# Designing a helical minibinder against Phi 11 orf33

The starting design is a 70-residue minibinder with three helices. It lays its middle helix across a largely helical face of Phi 11 orf33, from Staphylococcus aureus, with support from helix 1 and a light touch from helix 3.

Target sequence: MNKDQKDEYERKQLEKELEQLRSEKQLNEMRSEARKMLSEAEVDSSDEVVNLVVTDTAEQTKLNVEAFSNAVKKAVNEAVKVNARQSPLTGGDSFNHSTKNKPQNLAEIARQKRLLKINGGI

Starting binder sequence: SDPEELAEKLVEVRDLMVERGVSEVEAIEVLADMYGGMVQEVEGGMDEDEAREDLISDLEEMKEELEALA

The two are predicted to dock like this:
Amino acid sequence: MNKDQKDEYERKQLEKELEQLRSEKQLNEMRSEARKMLSEAEVDSSDEVVNLVVTDTAEQTKLNVEAFSNAVKKAVNEAVKVNARQSPLTGGDSFNHSTKNKPQNLAEIARQKRLLKINGGI
Amino acid sequence: SDPEELAEKLVEVRDLMVERGVSEVEAIEVLADMYGGMVQEVEGGMDEDEAREDLISDLEEMKEELEALA
């Protein structure tokens, strides 16, 4: 490898490192914005949540934050209702409105599993 | 249990749900529901590390179910 090839290789490595630092800075700024929005919504703003909601765009990140905040508040409220009602073990499955083979069936299955875990913990 | 492991698993399952045609907003809603339940367990006296491990285990099961729907 001659001197010119070595110099170009080193320059390309520095340019890659600079691009990585720029990307990391942009990601951290988006994470900071997401954390601020989550805190303003008075929901958990831990790194787990921030990483879940952050995307490449501020618009989608805001939509994700709103979706997360609304869902968490709803889930906490439902957990409180289940515990307060102290529903019998005969649990009503009558509200299982199955939407055929939609992808949302996977989401509903996960939600039902989560609720069964709360109920089983009584 | 490791908070970073939970964060990685949450994103992994989110991405799998999106691959299966679930919108990103809907995936976030499901995962937020599961996360909110973990928060309630801890507020009810469950050990934080135990609750986090339980959520990770649930996410691994959900990942397997999503992979099986290929």
């Amino acid at each position: 490898m001659n001197k010119d090839q070595k110099d170009e290789y080193e320059r390309k490595q520095l340019e890659k490192e600079l691009e990585q630092l720029r990307s990391e800075k942009q990601l951290n700024e988006m994470r900071s914005e997401a954390r601020k929005m989550l805190s303003e919504a008075e929901v958990d703003s831990s790194d787990e949540v921030v990483n879940l909601v952050v995307t490449d765009t501020a618009e989608q990140t805001k939509l994700n934050v709103e979706a997360f905040s609304n869902a968490v508040k709803k889930a906490v409220n439902e957990a409180v209702k289940v515990n307060a009602r102290q529903s019998p073990l005969t649990g009503g499955d009558s509200f299982n409105h199955s939407t055929k083979n939609k992808p949302q069936n996977l989401a509903e299955i996960a939600r039902q599993k989560r609720l069964l875990k709360i109920n089983g913990g009584i | 249990s490791d908070p970073e492991e939970l964060a990685e698993k949450l994103v992994e399952v989110r991405d799998l749900m999106v691959e299966r045609g679930v919108s990103e907003v809907e995936a976030i809603e499901v995962l937020a529901d599961m996360y909110g339940g973990m928060v309630q367990e801890v507020e009810g006296g469950m050990d934080e590390d135990e609750a986090r491990e339980d959520l990770i285990s649930d996410l691994e099961e959900m990942k397997e179910e999503l992979e099986a729907l290929a």

Every structure and outcome here comes from computational prediction of the interface, not from measurement. Each design is made from, and compared with, the current lead, initially the starting design. Edited residues always belong to the binder.

## The middle of the interface

What happens if Ile28 goes to Met and Ala32 to Val? Ile28 nestles among the target's Leu52, Asn64, Ala67 and Phe68, while Ala32 lies against target Phe68 and Ala71. Predicted binding is sharply reduced, and no reliable complex emerges. Perhaps this mostly nonpolar patch has little room for a longer or bulkier side chain, though either edit could be responsible.

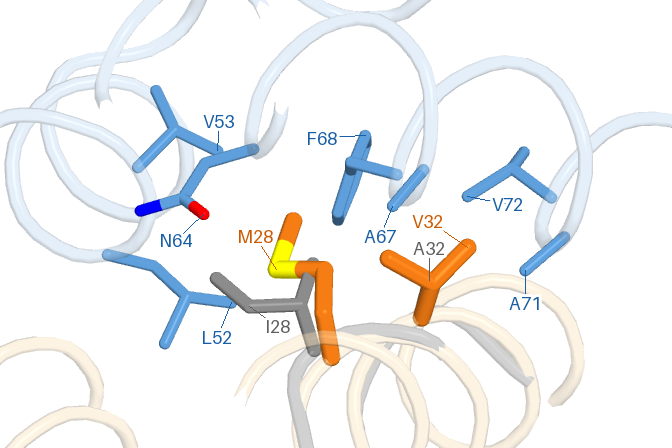
Ile28 to Met and Ala32 to Val near target Leu52, Phe68 and Ala71, with old side chains gray, new ones orange and target residues blue. In every panel, a dashed line is a polar contact in that particular model; the text goes by what most predictions agree on, which may be fewer bonds.

How about Ala7 to His, Ile28 to Asn and Gly37 to Tyr? Ala7 touches target Glu48, Ile28 fills the patch just described, and Gly37 has no regular partner. The calculation strongly disfavors this design and cannot place it with confidence. Polar Asn seems a poor match for target Leu52 and Phe68, but the other edits remain suspects.

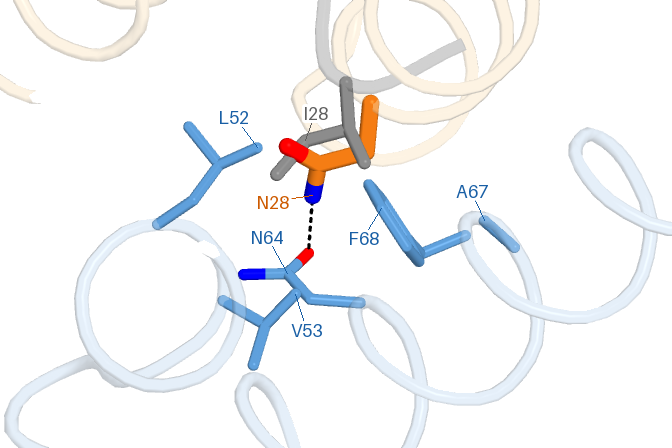
Ile28 to Asn beside target Leu52, Asn64, Ala67 and Phe68.

What follows from Arg14 to Met, Glu24 to Asp and Glu29 to Met? Arg14 rests on target Leu52 and hydrogen-bonds to its backbone, Glu24 hydrogen-bonds to target Asn64, and Glu29 meets target Ala71. The set is predicted to be very damaging, leaving the binding position uncertain. One plausible cause is that Met cannot supply the arginine's hydrogen bond.

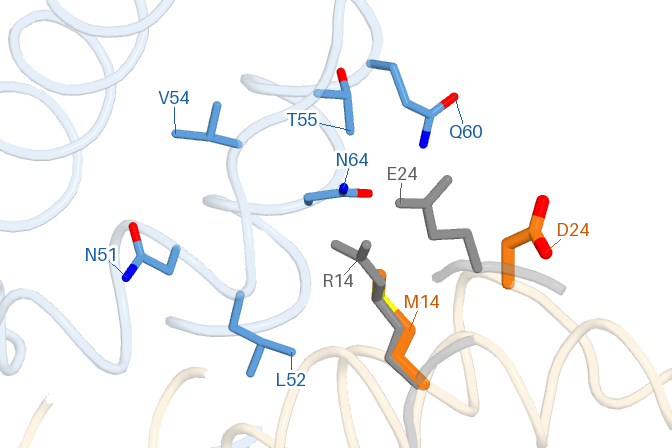
Arg14 to Met and Glu24 to Asp near target Leu52, Gln60 and Asn64.

## The rim of the interface

What does Glu61 to Leu do, at a helix 3 site with no lasting target contact? It is predicted to weaken binding. Leu61 finds no partner either, although the binder moves and its Arg14 gains a hydrogen bond to the backbone of target Asn51. These contacts do not explain the loss.

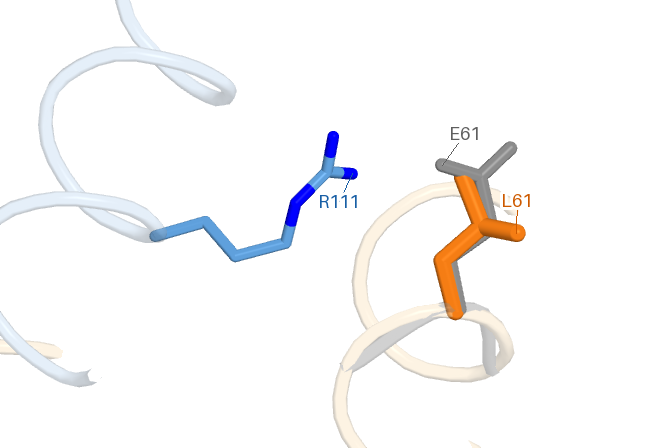
Glu61 to Leu, shown with target Arg111.

How do Val30 to Ile and Leu66 to Gln fare? Val30 has no steady partner, whereas Leu66 leans on target Leu106. Predicted binding is essentially unchanged. In a shifted pose, Gln66 only grazes the target, Ile30 reaches target Ala107, and binder Glu41 meets target Arg114 and Ile118. The gains may offset the loss.

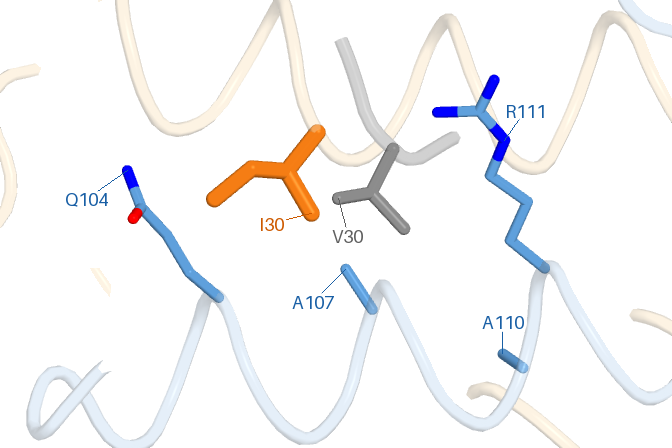
Val30 to Ile near target Ala107, Ala110 and Arg111.

And Val30 to Ile alone, at that same unengaged site? This is predicted to be harmless, with no gain. The binder shifts, Ile30 holds no consistent contact, and binder Leu66 leaves target Leu106, suggesting that this peripheral touch matters little.

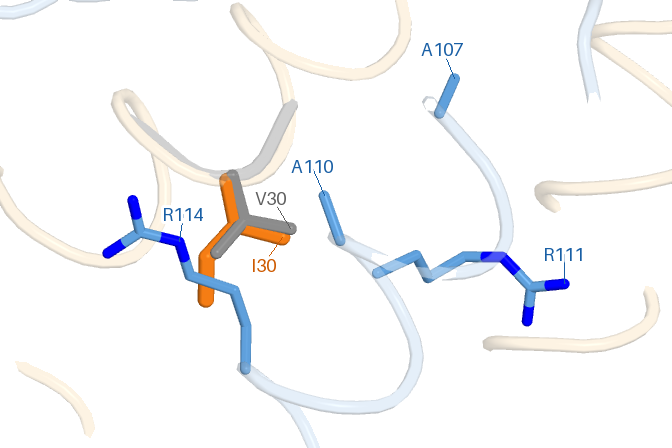
Val30 to Ile with target Ala107, Ala110, Arg111 and Arg114.

What of Ala7 to Gln, Arg52 to Trp and Glu61 to Val? Ala7 sits against target Glu48, which binder Arg52 just brushes, and Glu61 is free. The trio is predicted to be tolerated, leaving the current lead in place. Gln7 adds a hydrogen bond to target Asn51, Trp52 and Val61 engage little or nothing, and the pose moves, loosening binder Leu66. An extra hydrogen bond apparently need not pay off.

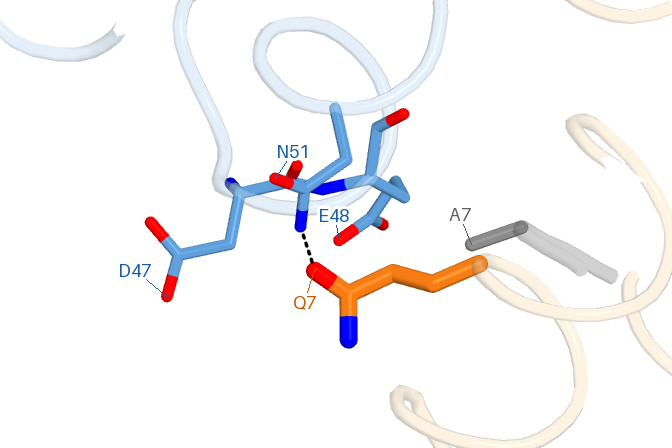
Ala7 to Gln beside target Asp47, Glu48 and Asn51.

Does it matter if Glu41 goes to Asp and Asp58 to Ser, when neither regularly touches the target? Predicted binding stays about level. Asp41 skims target Lys100, and Ser58 stays free. Binder Val30 picks up target Leu106, while binder Leu6, Val11 and Leu66 lose contacts, so these edge interactions look dispensable or interchangeable.

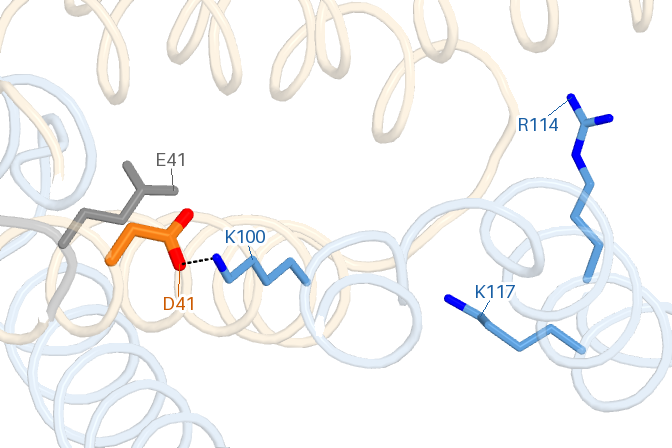
Glu41 to Asp with target Lys100, Arg114 and Lys117.

## Around the target's Asp44 to Leu52

What comes of Ala7 to Tyr with Tyr35 to Asn? Ala7 borders target Glu48. Tyr35 hydrogen-bonds to target Asp44 and Ser46 and lies against target Val49 and Phe68. The pair is predicted to be severely harmful, and no trustworthy pose remains. Asn probably lacks the reach and ring surface to do both of tyrosine's jobs, although crowding by Tyr7 could also contribute.

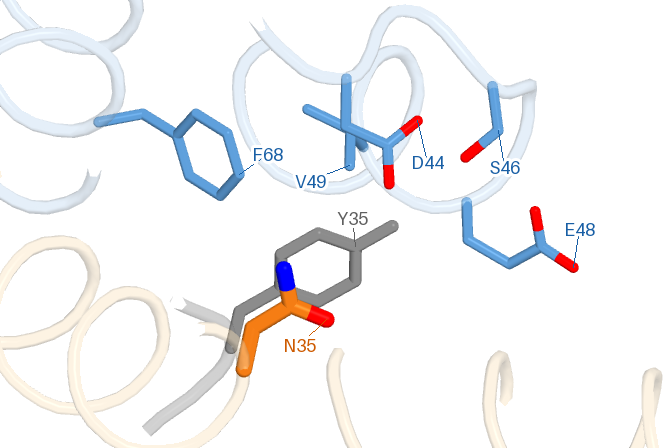
Tyr35 to Asn among target Asp44, Ser46, Val49 and Phe68.

What about Arg14 to Leu on its own, replacing the residue that contacts both the side chain and backbone of target Leu52? Predicted binding is greatly reduced, and the binder's placement becomes unreliable. Here the edit is isolated. Leu keeps nonpolar surface but gives up length, charge and hydrogen-bond donors, so arginine's polar tip likely helps anchor the binder.

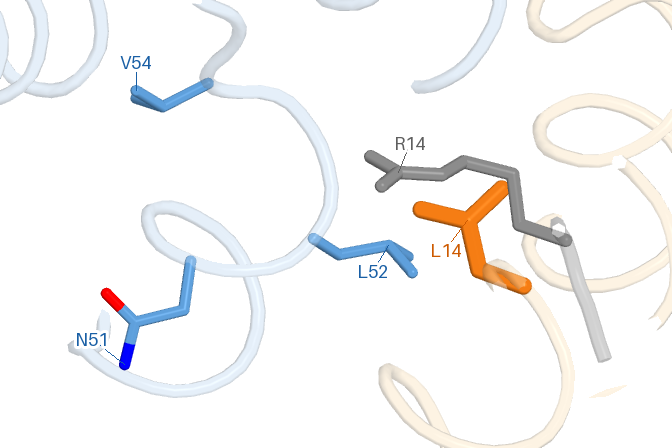
Arg14 to Leu near target Asn51, Leu52 and Val54.

Where does Val39 to Glu lead, given that Val39 just grazes target Asp44? It is predicted to strengthen binding, and this design becomes the current lead. Glu39 sits near the like charge of target Asp44, which would ordinarily repel it, while binder Tyr35 gains contact with target Glu48. The benefit may be indirect, since Glu39's own contacts do not account for it.

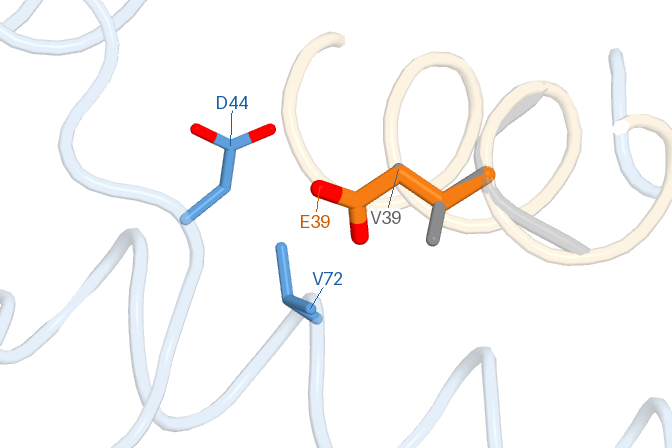
Val39 to Glu with target Asp44 and Val72.

## Along the binder's first two helices

With Glu39 in place, what do Glu29 to Gln, Val30 to Thr and Asp33 to Phe bring? Glu29 touches target Ala67 and Ala71, Val30 is unengaged, and Asp33 skirts target Ala71, Ala75 and Asn101. Predicted binding is about the same. As the pose adjusts, Phe33 settles against target Lys74 and Ala75, Gln29 keeps only target Ala67, Thr30 stays free and binder Leu66 disengages. The ring's new packing may merely balance what is lost.

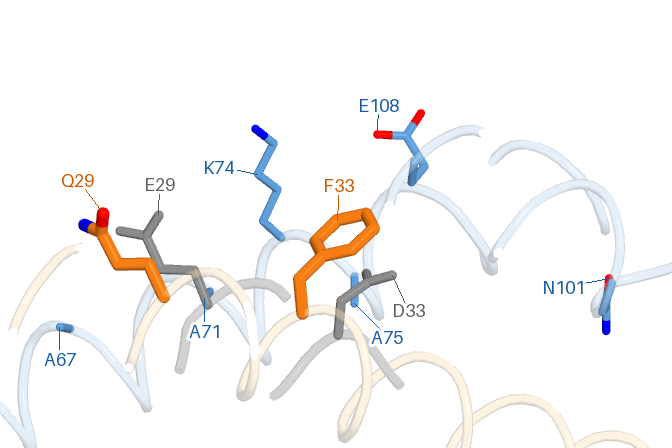
Glu29 to Gln and Asp33 to Phe near target Ala67, Lys74 and Ala75.

How does the calculation treat Asp2 to Gly, Ala7 to Ser and Val30 to Ile? Of these, only Ala7 has a steady partner, target Glu48. It favors the combination, and all three edits pass into the current lead. Ser7 keeps that contact and hydrogen-bonds to target Asn51, Ile30 meets target Pro103, Gly2 stays free, and binder Tyr35 adds a hydrogen bond to target Glu48. Small, polar Ser may suit this polar spot, but no edit can claim the credit: designs with Gln7's similar bond, or with Ile30 alone, show no gain.

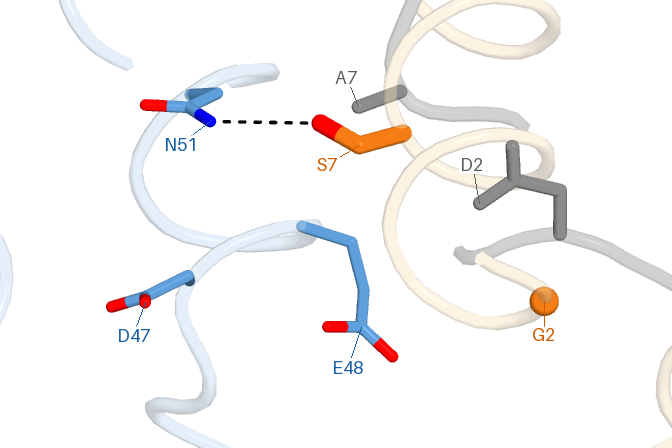
Asp2 to Gly and Ala7 to Ser, with target Asp47, Glu48 and Asn51.

## Facing the target's C-terminal region

What if Val11, Glu26 and Asp58 each go to Tyr? Val11 lightly touches target Asn51 and Leu52, while Glu26 and Asp58 now form salt bridges with target Lys113 and Lys102, respectively. This is predicted to weaken binding drastically. The binder shifts, both bridges vanish, and the tyrosines make glancing contact at most. Binder Met34 and Leu69 also lose partners. Removing two acids opposite a lysine-rich stretch is a plausible cause, though added bulk may matter too.

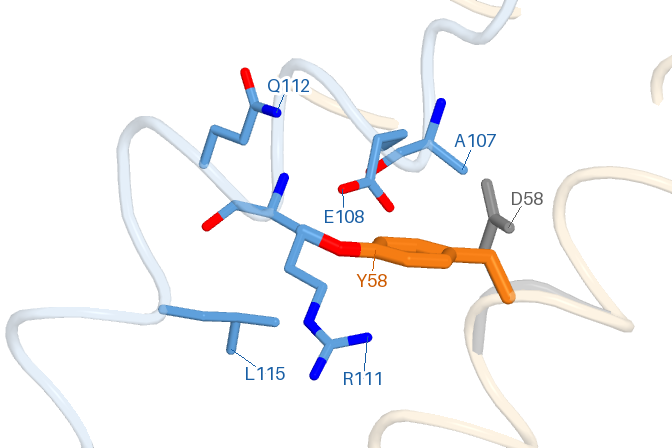
Asp58 to Tyr near target Ala107, Arg111 and Leu115.

What does Asp33 to Glu change, now that Asp33 touches target Asn101 and makes a backbone hydrogen bond with it? Predicted binding hardly moves. Glu33 only brushes the target, including Ala75 and Arg114. In the altered pose, binder Glu26 trades target Lys113 for Lys117, binder Val22 reaches target Ile118, and binder Met34 loses its contacts. This region seems to offer several comparable arrangements.

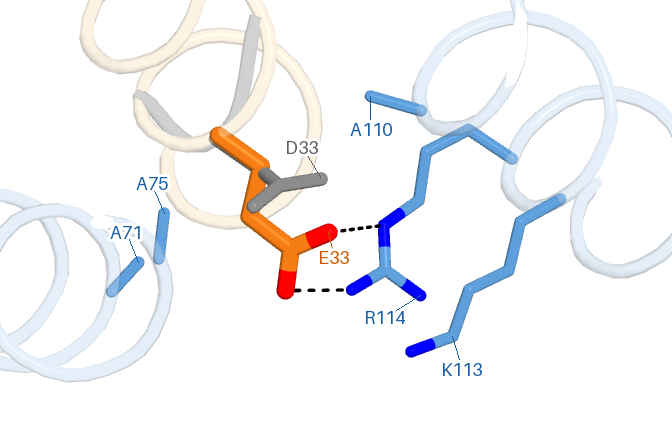
Asp33 to Glu with target Ala75, Ala110 and Arg114.

## Helix 2 and its neighbors

How do Glu24 to Met and Gly36 to Ala play out? Glu24 hydrogen-bonds to target Asn64, and Gly36 is in faint contact with target Val72 and Asn101. Predicted binding is improved, and both edits join the current lead. Met24 lies along target Gln60 and Asn64, while Ala36 skims target Ala75 and Arg114. The binder resettles, its Arg14 adding a hydrogen bond to the backbone of target Val54 and its Ile30 and Asp33 meeting target Ala107 and Arg114, although its Glu26 loses a salt bridge. Met may pack better and Ala may steady the helix, but their shares cannot be separated.

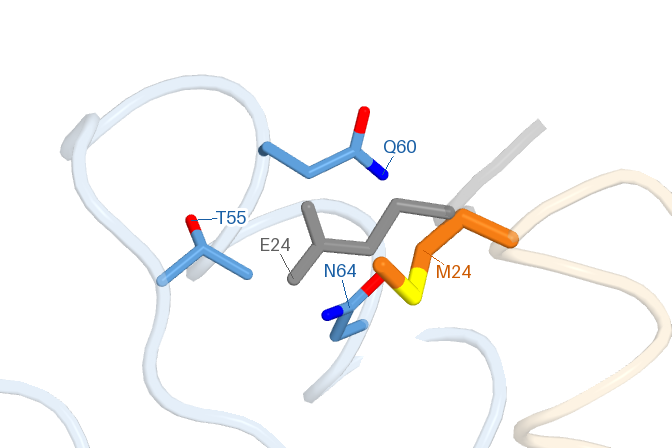
Glu24 to Met beside target Thr55, Gln60 and Asn64.

What results from Arg14 to Lys, Glu29 to Arg and Ala36 to Gly? Arg14 now bonds to the backbone at both target Leu52 and Val54, Glu29 rests on target Ala67 and Ala71, and Ala36 makes only slight contact. The design is heavily disfavored by the calculation, with no dependable placement. Lys keeps the charge but lacks arginine's broad, forked hydrogen-bonding group. That would fit the other replacements of Arg14, though the charge reversal at 29 and the restored Gly may contribute.

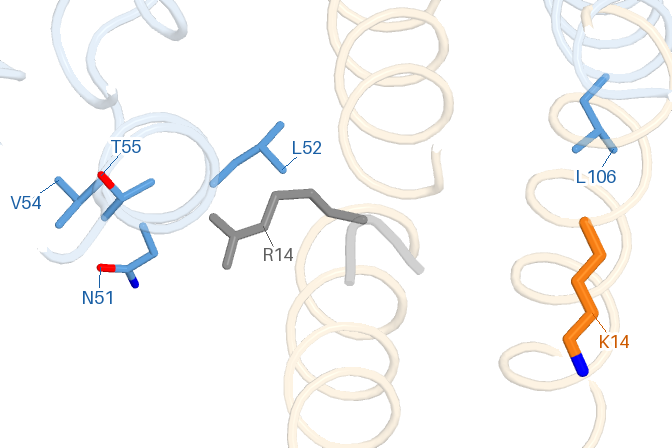
Arg14 to Lys near target Asn51, Leu52 and Val54.

And Val22 to Ile, Met24 to Leu and Asp33 to Pro? Val22 is unengaged in a loop, Met24 contacts target Gln60 and Asn64, and Asp33 forms a salt bridge with target Arg114 and a hydrogen bond to the backbone of target Arg111. These edits are predicted to be tolerated, without benefit. Leu24 keeps Met's partners, Ile22 finds target Ile109 and Ala110, and Pro33 meets target Ala71, Ala75 and Asn101. New packing in the shifted pose may compensate for the lost salt bridge and other contacts, including binder Ile28's with target Leu52.

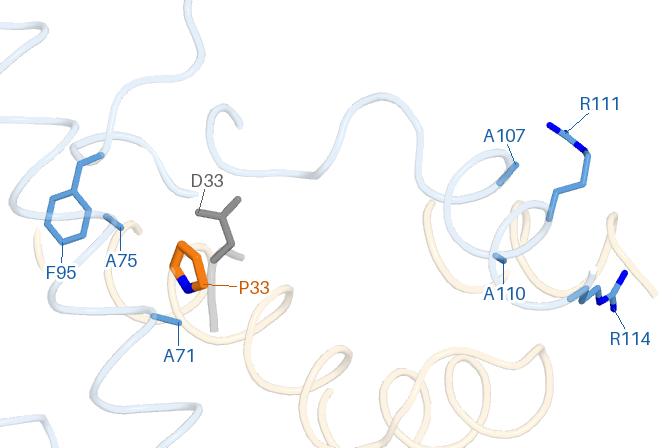
Asp33 to Pro with target Ala71, Ala75, Arg111 and Arg114.

What is the effect of Leu31 to Ile with Glu61 to Gly? Leu31 presses against target Leu52, and Glu61 now forms a salt bridge with target Lys113. Predicted binding is effectively unchanged. Ile31 preserves the nonpolar contact, while Gly61 touches nothing. The pose shifts and binder Asp33 loses its bridge, but binder Glu26 pairs with target Lys113, perhaps standing in for Glu61.

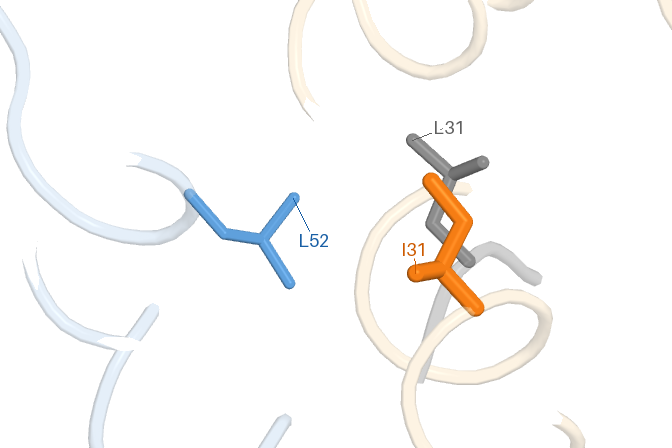
Leu31 to Ile against target Leu52.

## What this target wants from a binder

The best design overall carries Asp2 to Gly, Ala7 to Ser, Glu24 to Met, Val30 to Ile, Gly36 to Ala and Val39 to Glu. Its interface is confidently modelled, and its predicted binding is far better than the starting design's.

Final binder sequence: SGPEELSEKLVEVRDLMVERGVSMVEAIEILADMYAGMEQEVEGGMDEDEAREDLISDLEEMKEELEALA

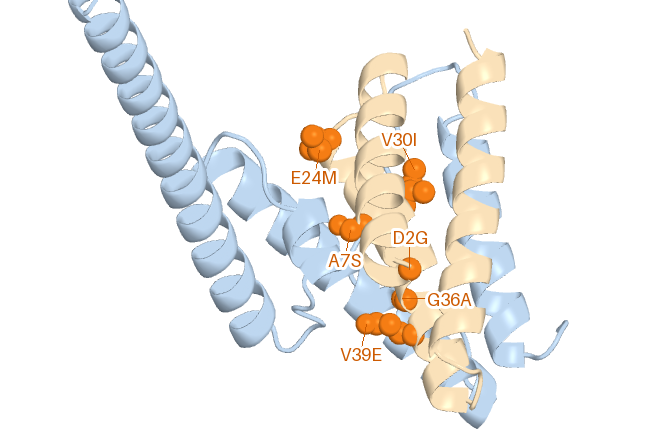
The whole final complex, with the target pale blue, the binder pale orange and side chains that differ from the start as orange spheres.

The predictions favor keeping binder Arg14, whose side chain can hydrogen-bond to the target backbone at Leu52 and Val54. They also favor a fitted nonpolar center, with binder Ile28 and small Ala32 against target Phe68, and Leu or Ile at 31 against target Leu52. Binder Tyr35 adds a ring for packing and a hydroxyl that reaches target Asp44 and Ser46. The evidence for positions 28, 32 and 35 comes from combined edits and is less direct than that for Arg14.

Around this center, the calculations accept Met or Leu at binder position 24 and favor Glu39, for unclear reasons. Ser7, Ile30 and Ala36 are favored only as parts of combinations. Acidic binder residues suit the target's Lys113, Arg114 and Lys117, although individual salt bridges appear exchangeable, and binder position 33 takes varied side chains.

The predictions argue against replacing Arg14, reshaping the nonpolar center, shortening Tyr35, putting Leu at 61, or trading several acids for bulky rings at once. They also give no reason to count every new contact as a gain, since the edges often rearrange with no change in predicted binding.